The starting design is an antibody variable fragment set against the bacterial molecular chaperone OsmY, possibly just one domain of it.

Target: DISVKTEKGTVILSGFVGSQAQAEHAVAVAGKVEGVKTVSDKLHVKDEANQSIKSYAGDTATTSELKAKLLADDIVPSRNVKVETTDGVVQLSGEVKTQAQSERAESIAKAIDGVKSVKNDLVVN

Starting design: VH: QVQLQQPGAELVKPGASVKMSCKASGYTYTLYWDTWVKQRPGQGLEWIGDIYSVRRTTNYNEKFKSKATLTVDTSSSTAYMQLRSLTSEDSAVYYCARRPIIISDSEPFKEYWGQGTSVTVSS VL: DIVLTQSPVSLAVSLGQRATISCRASESLDVLGLQELYWYQQKPGQAPKLLIYRASNLESGIPARFSGSGSRTDFTLTIHPVEADDVATYYCQQTSDYPFTFGGGTKLEIK

Modelled complex:
């Protein structure tokens, strides 16, 4: 579950991997690609590698509810915020303009029923 | 205690070439770019180019592409720059710098600089 | 080439006060939400010293009285409080597109 974004020699690796060794390998491979100037490592290690059908359905509902609440919020620029949920762990990524917006998005995520924890990887521009 | 060591001064004649080194001592990064910068007396900084430690890929400022050649010897952790066809306009201090490719929240970012090589082209 | 315009060219600031240095880019320096703008301090006879990377991140070992802000084309280096050791020339550098370029520099003096 790795998301890769590239532009002008910059690579951002984000998402969840099954082990620290997998994270280190992905970063090293990206760093050796021709033309890469920078690898920004935003990977997180999952506690569990398995995902059941029930867990996936719950994660989808959590993601949908969080996106709806962010869209309704007047402070957080929801179009710039990416939401992914795995086993009740919410990852927020993307860009906001202020630290207050980042903290608000995290607070909204923590209030969602079924959220075990929030990994806030939002970048403040 | 990482240091980038550069020779302090080079006095050379017009039309000659000079090759200067930038040697890392102490622990440094596995994946990095070495960058070269020119500064004439009393003037600002000019980016010459950089070289990737692993693939030895180079990127040059077009202004310097016919003047400078960048190489690296990774076994000795030493970068080199050769300047050719020297003129008085090449009299300057030349700095090297080393920057990591991988940036992570768990490790401090650190860029290392040499103290520069002063090149004097005397006619 | 991306042109970086620094202002002012020089400034004099009393000890303990705030110094503000501007860097304006001719094109956006945003790459995937990362602002590819660096701030350097250079004292006479010394190599440049990195203060701030990617617009707002303080390099290891640099005092917290240095800070950076801005995005896209407009960036600011702030020094507060200014100390005698801060007498230097300050440069911005962009690394969003080749060739990498520096601003013309801003000389800081103590009043």
């Amino acid at each position: 579950d790795i998301s890769v974004k590239t532009e002008k020699g910059t690579v951002i690796l984000s998402g969840f991997v099954g082990s620290q060794a997998q994270a280190e390998h992905a970063v090293a491979v990206a760093g050796k690609v021709e033309g890469v100037k920078t690898v920004s490592d935003k990977l997180h290690v999952k506690d569990e590698a398995n995902q059941s059908i029930k867990s996936y359905a719950g994660d989808t509902a959590t993601t949908s509810e969080l996106k709806a609440k962010l869209l309704a919020d007047d402070i957080v620029p929801s179009r710039n915020v990416k939401v992914e949920t795995t086993d009740g762990v919410v990852q927020l990524s993307g860009e906001v303009k202020t630290q207050a917006q980042s903290e608000r998005a995290e607070s909204i995520a923590k209030a969602i029923d079924g959220v075990k924890s929030v990994k806030n990887d939002l970048v403040v521009n | 205690q990482v240091q980038l060591q550069q020779p302090g001064a080079e006095l050379v004649k017009p039309g000659a070439s000079v090759k200067m080194s930038c040697k890392a001592s102490g622990y440094t990064y596995t994946l990095y770019w070495d960058t070269w910068v020119k500064q004439r007396p009393g003037q600002g900084l000019e980016w010459i180019g950089d070289i990737y430690s692993v693939r030895r890929t180079t990127n040059y400022n077009e202004k310097f592409k016919s003047k400078a050649t960048l190489t690296v010897d990774t076994s000795s952790s030493t970068a080199y720059m050769q300047l050719r066809s020297l003129t008085s306009e090449d009299s300057a201090v030349y700095y090297c710098a080393r920057r990591p490719i991988i940036i992570s929240d768990s490790e401090p970012f650190k860029e290392y600089w040499g103290q520069g090589t002063s090149v004097t082209v005397s006619s | 080439d991306i042109v970086l315009t620094q202002s002012p060219v020089s400034l004099a600031v009393s000890l303990g006060q705030r110094a503000t240095i501007s860097c304006r880019a001719s094109e956006s320096l945003d790459v995937l939400g990362l602002q590819e703008l660096y701030w350097y301090q250079q004292k006479p006879g010394q190599a440049p010293k990195l203060l701030i990377y990617r617009a707002s991140n303080l390099e290891s070992g640099i005092p917290a009285r240095f800070s950076g802000s801005g995005s896209r084309t407009d960036f600011t280096l702030t020094i507060h409080p200014v100390e005698a050791d801060d007498v230097a020339t300050y440069y911005c550098q962009q690394t969003s597109d080749y060739p990498f370029t520096f601003g013309g520099g801003t000389k800081l003096e103590i009043k």

Residues are numbered sequentially along each chain. Heavy-chain CDR-H3 lies along a target strand, where the binder's Ile101 and Ile103 make backbone hydrogen bonds with the target's Val39 and Asp41. CDR-H1 and CDR-H2 meet the end of a target helix at Gly31 and Lys32. Light-chain CDR-L1 covers the target around Glu7 and Ile12, while aromatic side chains from both chains pack against the target's Lys37.

All structures and outcomes here are computed predictions, untested by experiment. Each variant is compared with the baseline, the best design up to that point.

## Heavy-chain Ser106

What does S106F do at a CDR-H3 position that has no steady contact with the target?

Result: The variant ranks about the same, and the baseline stays. Phe106 only grazes the target's Leu43, probably burying too little of its ring to matter.

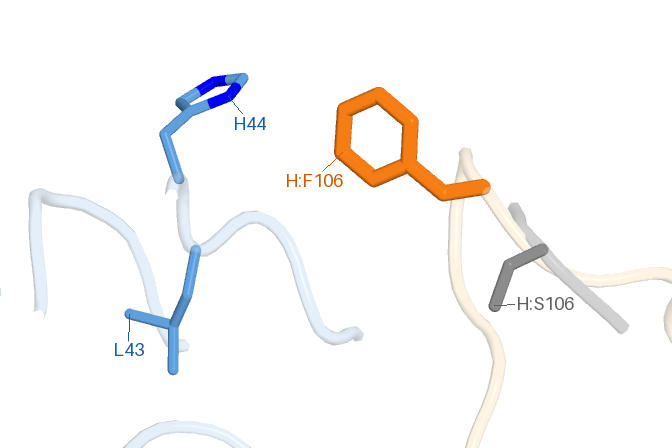
Heavy-chain S106F near target Leu43 and His44, with the old side chain gray, the new one orange and target residues blue. Throughout, dashed lines are the polar contacts of just the one model drawn; some don't hold up in repeat predictions, and the text doesn't count them.

## Light-chain Leu32

In CDR-L1, Leu32 packs against the target's Lys5, Thr6, Glu7, Thr10 and Ile12, and its backbone hydrogen-bonds to Glu7. How does L32R fare?

Result: It ranks worse and is dropped. No reliable binding pose emerges. Leucine probably suits the nonpolar parts of these side chains better than a long, charged arginine does, even with the target's Glu7 nearby.

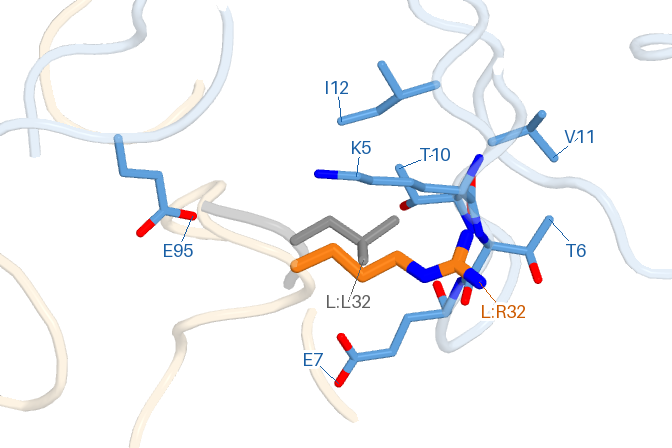
Light-chain L32R, overlaid on the baseline pose, with target residues including Lys5, Glu7 and Ile12.

## Light-chain Asp30

Asp30, also in CDR-L1, only brushes the target's Glu7. What happens with D30Y?

Result: The design ranks worse, with an uncertain pose, so Asp30 stays. So faint a contact does not explain the loss. The aspartate may help shape the loop, or tyrosine may be too bulky here.

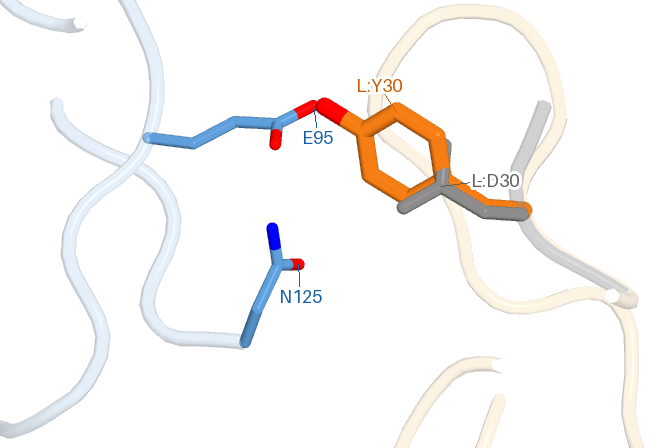
Light-chain D30Y, overlaid on the baseline pose, with target Glu95 and Asn125.

## Light-chain Arg54

What follows from R54W in CDR-L2, where the arginine makes only a glancing contact with the target's Thr38?

Result: The ranking hardly moves, and the change is not kept. Trp54 packs on the target's Thr38 and Ser40. Heavy-chain Ile101 also reaches target Val36, and light-chain Glu36 gains a hydrogen bond to target Thr10 and a salt bridge with target Lys37. Added contacts do not necessarily make a better design.

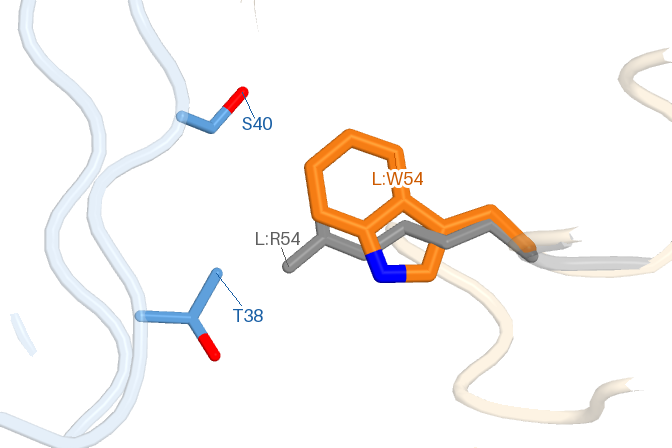
Light-chain R54W beside target Thr38 and Ser40, with the old binder overlaid on the new pose.

## Heavy-chain Leu31 and Asp50, light-chain Gly33

Heavy-chain Leu31 rests on the target's Gly31 and Lys32, heavy-chain Asp50 has no consistent contact, and light-chain Gly33 skims the target's Val123 and Asn125. How does heavy-chain L31I + D50T work together with light-chain G33T?

Result: This combination ranks worse, lacks a dependable pose and is discarded. All three new side chains branch close to the backbone, which could strain the loops, but no single change can be blamed.

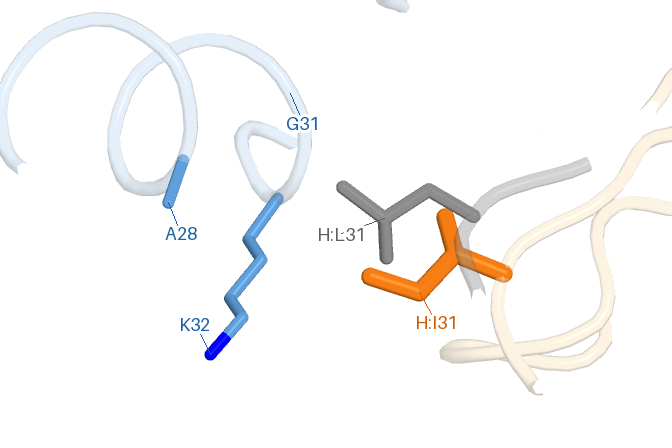
Heavy-chain L31I, overlaid on the baseline pose, with target Ala28, Gly31 and Lys32.

## Heavy-chain Tyr52 and Ile103, light-chain Val31

Heavy-chain Tyr52 hydrogen-bonds to the backbone of target Gly31. Heavy-chain Ile103 packs on target Thr38 and pairs its backbone with Val39 and Asp41, while light-chain Val31 lies against target Glu7, Lys8 and Thr10. What comes of heavy-chain Y52H + I103W with light-chain V31I?

Result: The variant ranks far better and becomes the baseline, with all three changes carried forward. His52 keeps the hydrogen bond, Trp103 keeps the backbone pairing but loses the Thr38 packing, and Ile31 touches the same residues as valine did. Heavy-chain Arg55 moves its hydrogen bond from the backbone of target Lys32 to that of Val33, which it also packs against.

Histidine may fit the helix end more compactly, and isoleucine may fill its site more fully. The contacts change too little to explain the gain, however, and this variant cannot apportion the credit.

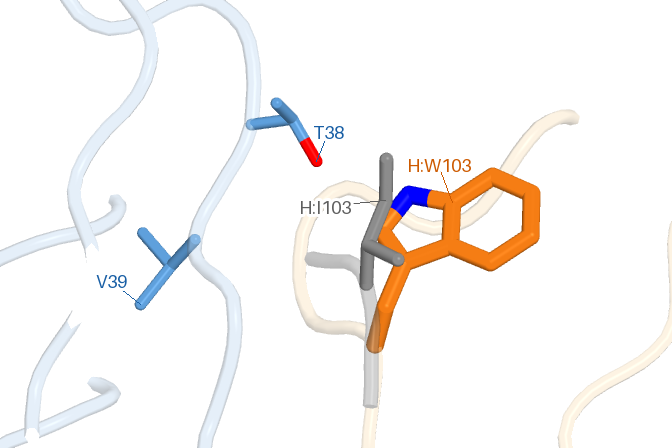
Heavy-chain I103W beside target Thr38 and Val39.

## Heavy-chain Trp33

In CDR-H1, Trp33 packs along the target's Lys37 and hydrogen-bonds to its backbone. What is the effect of W33E?

Result: The design ranks far worse and has no trustworthy pose, so Trp33 remains. Glutamate could in principle pair with the lysine's charge. Yet it offers neither a broad ring for the lysine's hydrocarbon stem nor a donor for its backbone carbonyl, and these probably matter more.

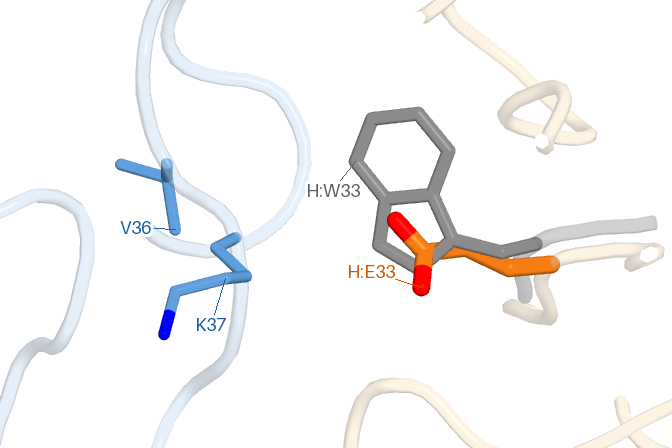
Heavy-chain W33E, overlaid on the baseline pose, with target Val36 and Lys37.

## Light-chain Thr95

Thr95 in CDR-L3 hydrogen-bonds to the target's Lys37 through its own backbone. How does T95I compare?

Result: It ranks level with the baseline and is not adopted. Ile95 keeps the bond, which needs no side-chain hydroxyl, and this likely explains the tolerance. New hydrogen bonds from light-chain Arg54 to target Ser40, and from the backbone of light-chain Ser96 to target Lys37, bring no net gain.

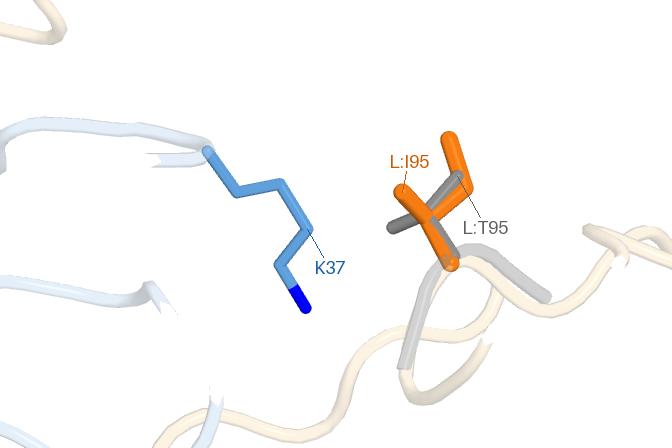
Light-chain T95I beside target Lys37.

## Light-chain Tyr98

Tyr98, further along CDR-L3, also packs against the target's Lys37. What does Y98M do?

Result: This variant ranks worse, and the tyrosine is retained. Met98 makes no lasting contact with the target. A flat, rigid ring seems to support the lysine better than a flexible nonpolar chain.

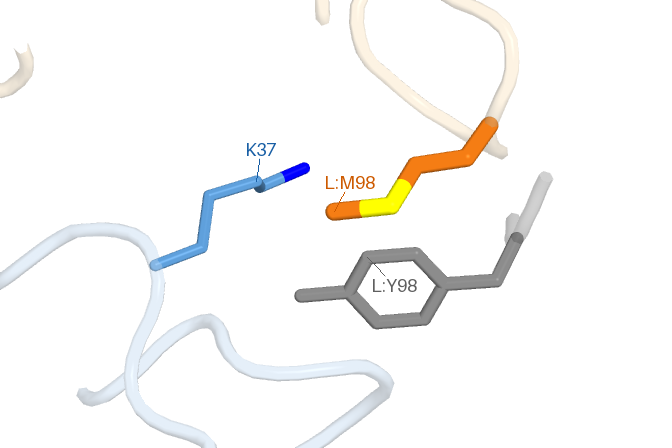
Light-chain Y98M with target Lys37.

## Heavy-chain Ile101

In CDR-H3, Ile101 packs on the target's Thr38 and uses its backbone to hydrogen-bond with both Thr38 and Val39. What happens when I101V shortens the side chain?

Result: The ranking is essentially unchanged, and Ile101 stays. Val101 loses the Thr38 contacts but packs on target Gly31 and preserves the pairing with Val39. Both residues favor extended strands, which may make them interchangeable here.

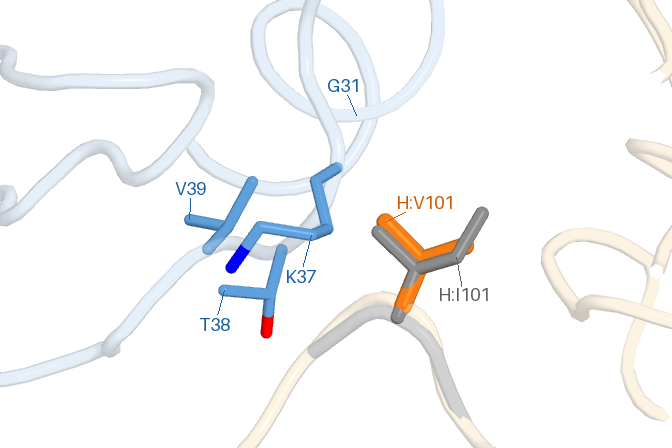
Heavy-chain I101V with target Gly31, Lys37, Thr38 and Val39.

## Heavy-chain Glu107

Glu107 in CDR-H3 has no stable contact with the target. How does the design respond to E107Y?

Result: It ranks better, and the variant becomes the baseline. Tyr107 packs against the target's Tyr56, outside the main site. The gain may come from this aromatic contact, from removing a negative charge, or from both.

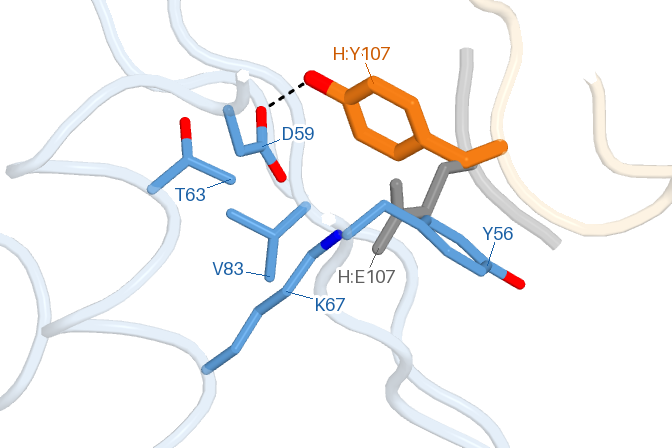
Heavy-chain E107Y with target residues including Tyr56, Asp59 and Thr63, with the old binder overlaid on the new pose.

## Light-chain Ser96

Ser96 in CDR-L3 lightly touches the target's Lys8 and Lys37. What does S96W bring?

Result: The variant ranks far worse and is set aside. The binder adopts a different pose, in which Trp96 packs on the target's Ile53 and Lys54 and forms backbone hydrogen bonds with them. The original arrangement probably has no room for so large a ring, and the alternative is a poor substitute.

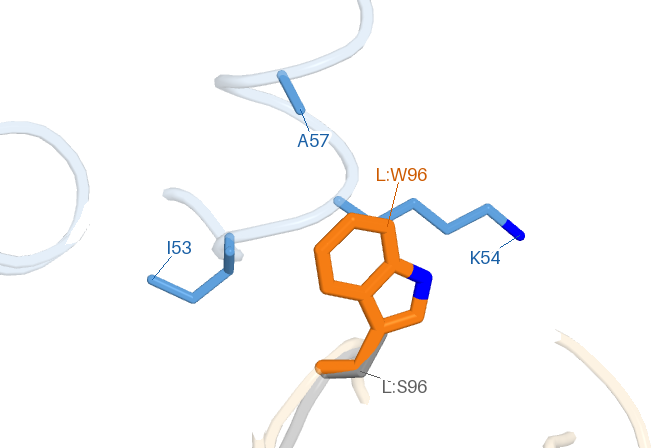
Light-chain S96W with target Ile53, Lys54 and Ala57, with the old binder overlaid on the new pose.

## Heavy-chain Ser106 beside Tyr107

Ser106 still lacks a steady target contact. What does S106F do now that its neighbor is a tyrosine?

Result: Again the ranking is about the same, so the serine stays. The pose shifts, and Phe106 packs on the target's His44 and Arg79. Heavy-chain Asp105 gains a backbone hydrogen bond with target Asp41 and a salt bridge with target Lys42. The contacts do not show why these additions bring no advantage.

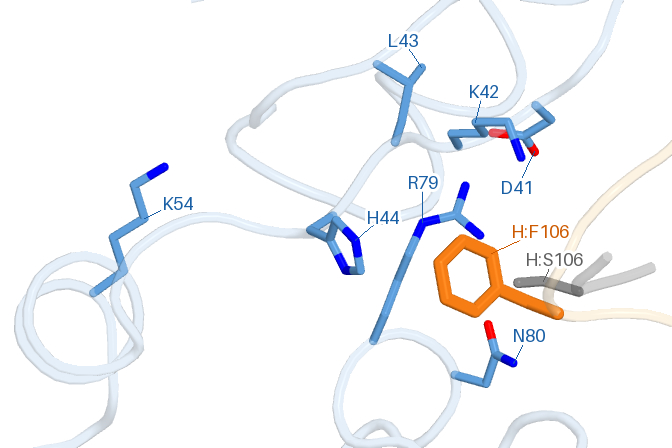
Heavy-chain S106F with target residues including Asp41, Lys42, His44 and Arg79.

## Heavy-chain Trp103

Trp103 pairs its backbone with the target's Val39 and Asp41. What is the effect of W103I, which restores the starting residue?

Result: The design ranks better and becomes the baseline. Ile103 keeps the same pairing as the pose shifts. Light-chain Arg54 trades a hydrogen bond with target Thr38 for one with Ser40, and heavy-chain Arg55 stops packing on target Val33.

Isoleucine may suit this strand better than bulky tryptophan. The earlier large gain therefore probably came from heavy-chain Y52H, light-chain V31I or both, though neither is tested alone.

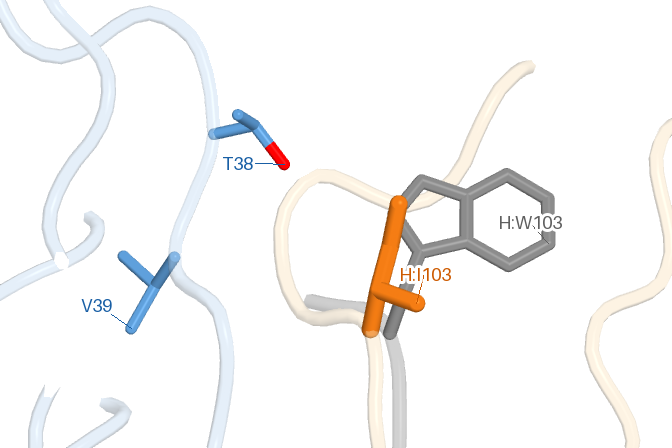
Heavy-chain W103I beside target Thr38 and Val39, with the old binder overlaid on the new pose.

## The best design

Final design: VH: QVQLQQPGAELVKPGASVKMSCKASGYTYTLYWDTWVKQRPGQGLEWIGDIHSVRRTTNYNEKFKSKATLTVDTSSSTAYMQLRSLTSEDSAVYYCARRPIIISDSYPFKEYWGQGTSVTVSS VL: DIVLTQSPVSLAVSLGQRATISCRASESLDILGLQELYWYQQKPGQAPKLLIYRASNLESGIPARFSGSGSRTDFTLTIHPVEADDVATYYCQQTSDYPFTFGGGTKLEIK

This design carries heavy-chain Y52H + E107Y and light-chain V31I. It ranks far better than the start, and its interface is predicted with confidence. Heavy-chain Tyr107 is not among its main contacts, so the role of the packing on target Tyr56 remains uncertain.

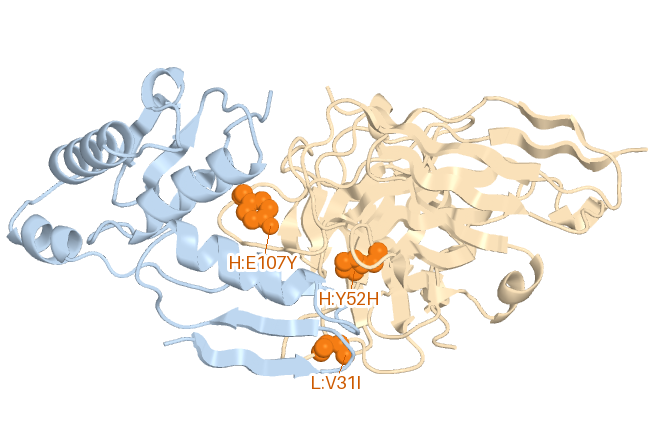
The final complex, with the target pale blue, the binder pale orange and side chains that differ from the start as orange spheres.

## What does this target want from a binder?

The predictions favor backbone pairing with the target's Val39 and Asp41, supported by strand-friendly side chains: isoleucine or valine at heavy-chain 101, and isoleucine over tryptophan at 103. They favor aromatic rings around the target's Lys37, supplied by heavy-chain Trp33 and light-chain Tyr98, with light-chain Phe100 also in contact.

Near the target's Glu7, the favored design offers nonpolar light-chain Ile31 and Leu32. At the helix end, it has heavy-chain Leu31 for packing and His52 for a hydrogen bond to the backbone of target Gly31. Tyrosine is preferred to glutamate at heavy-chain 107.

The predictions argue against putting a charge in place of heavy-chain Trp33 or light-chain Leu32, removing the ring at light-chain 98, or adding large rings at light-chain 30 and 96. New rings at heavy-chain 106 and light-chain 54 add contacts without improving the ranking.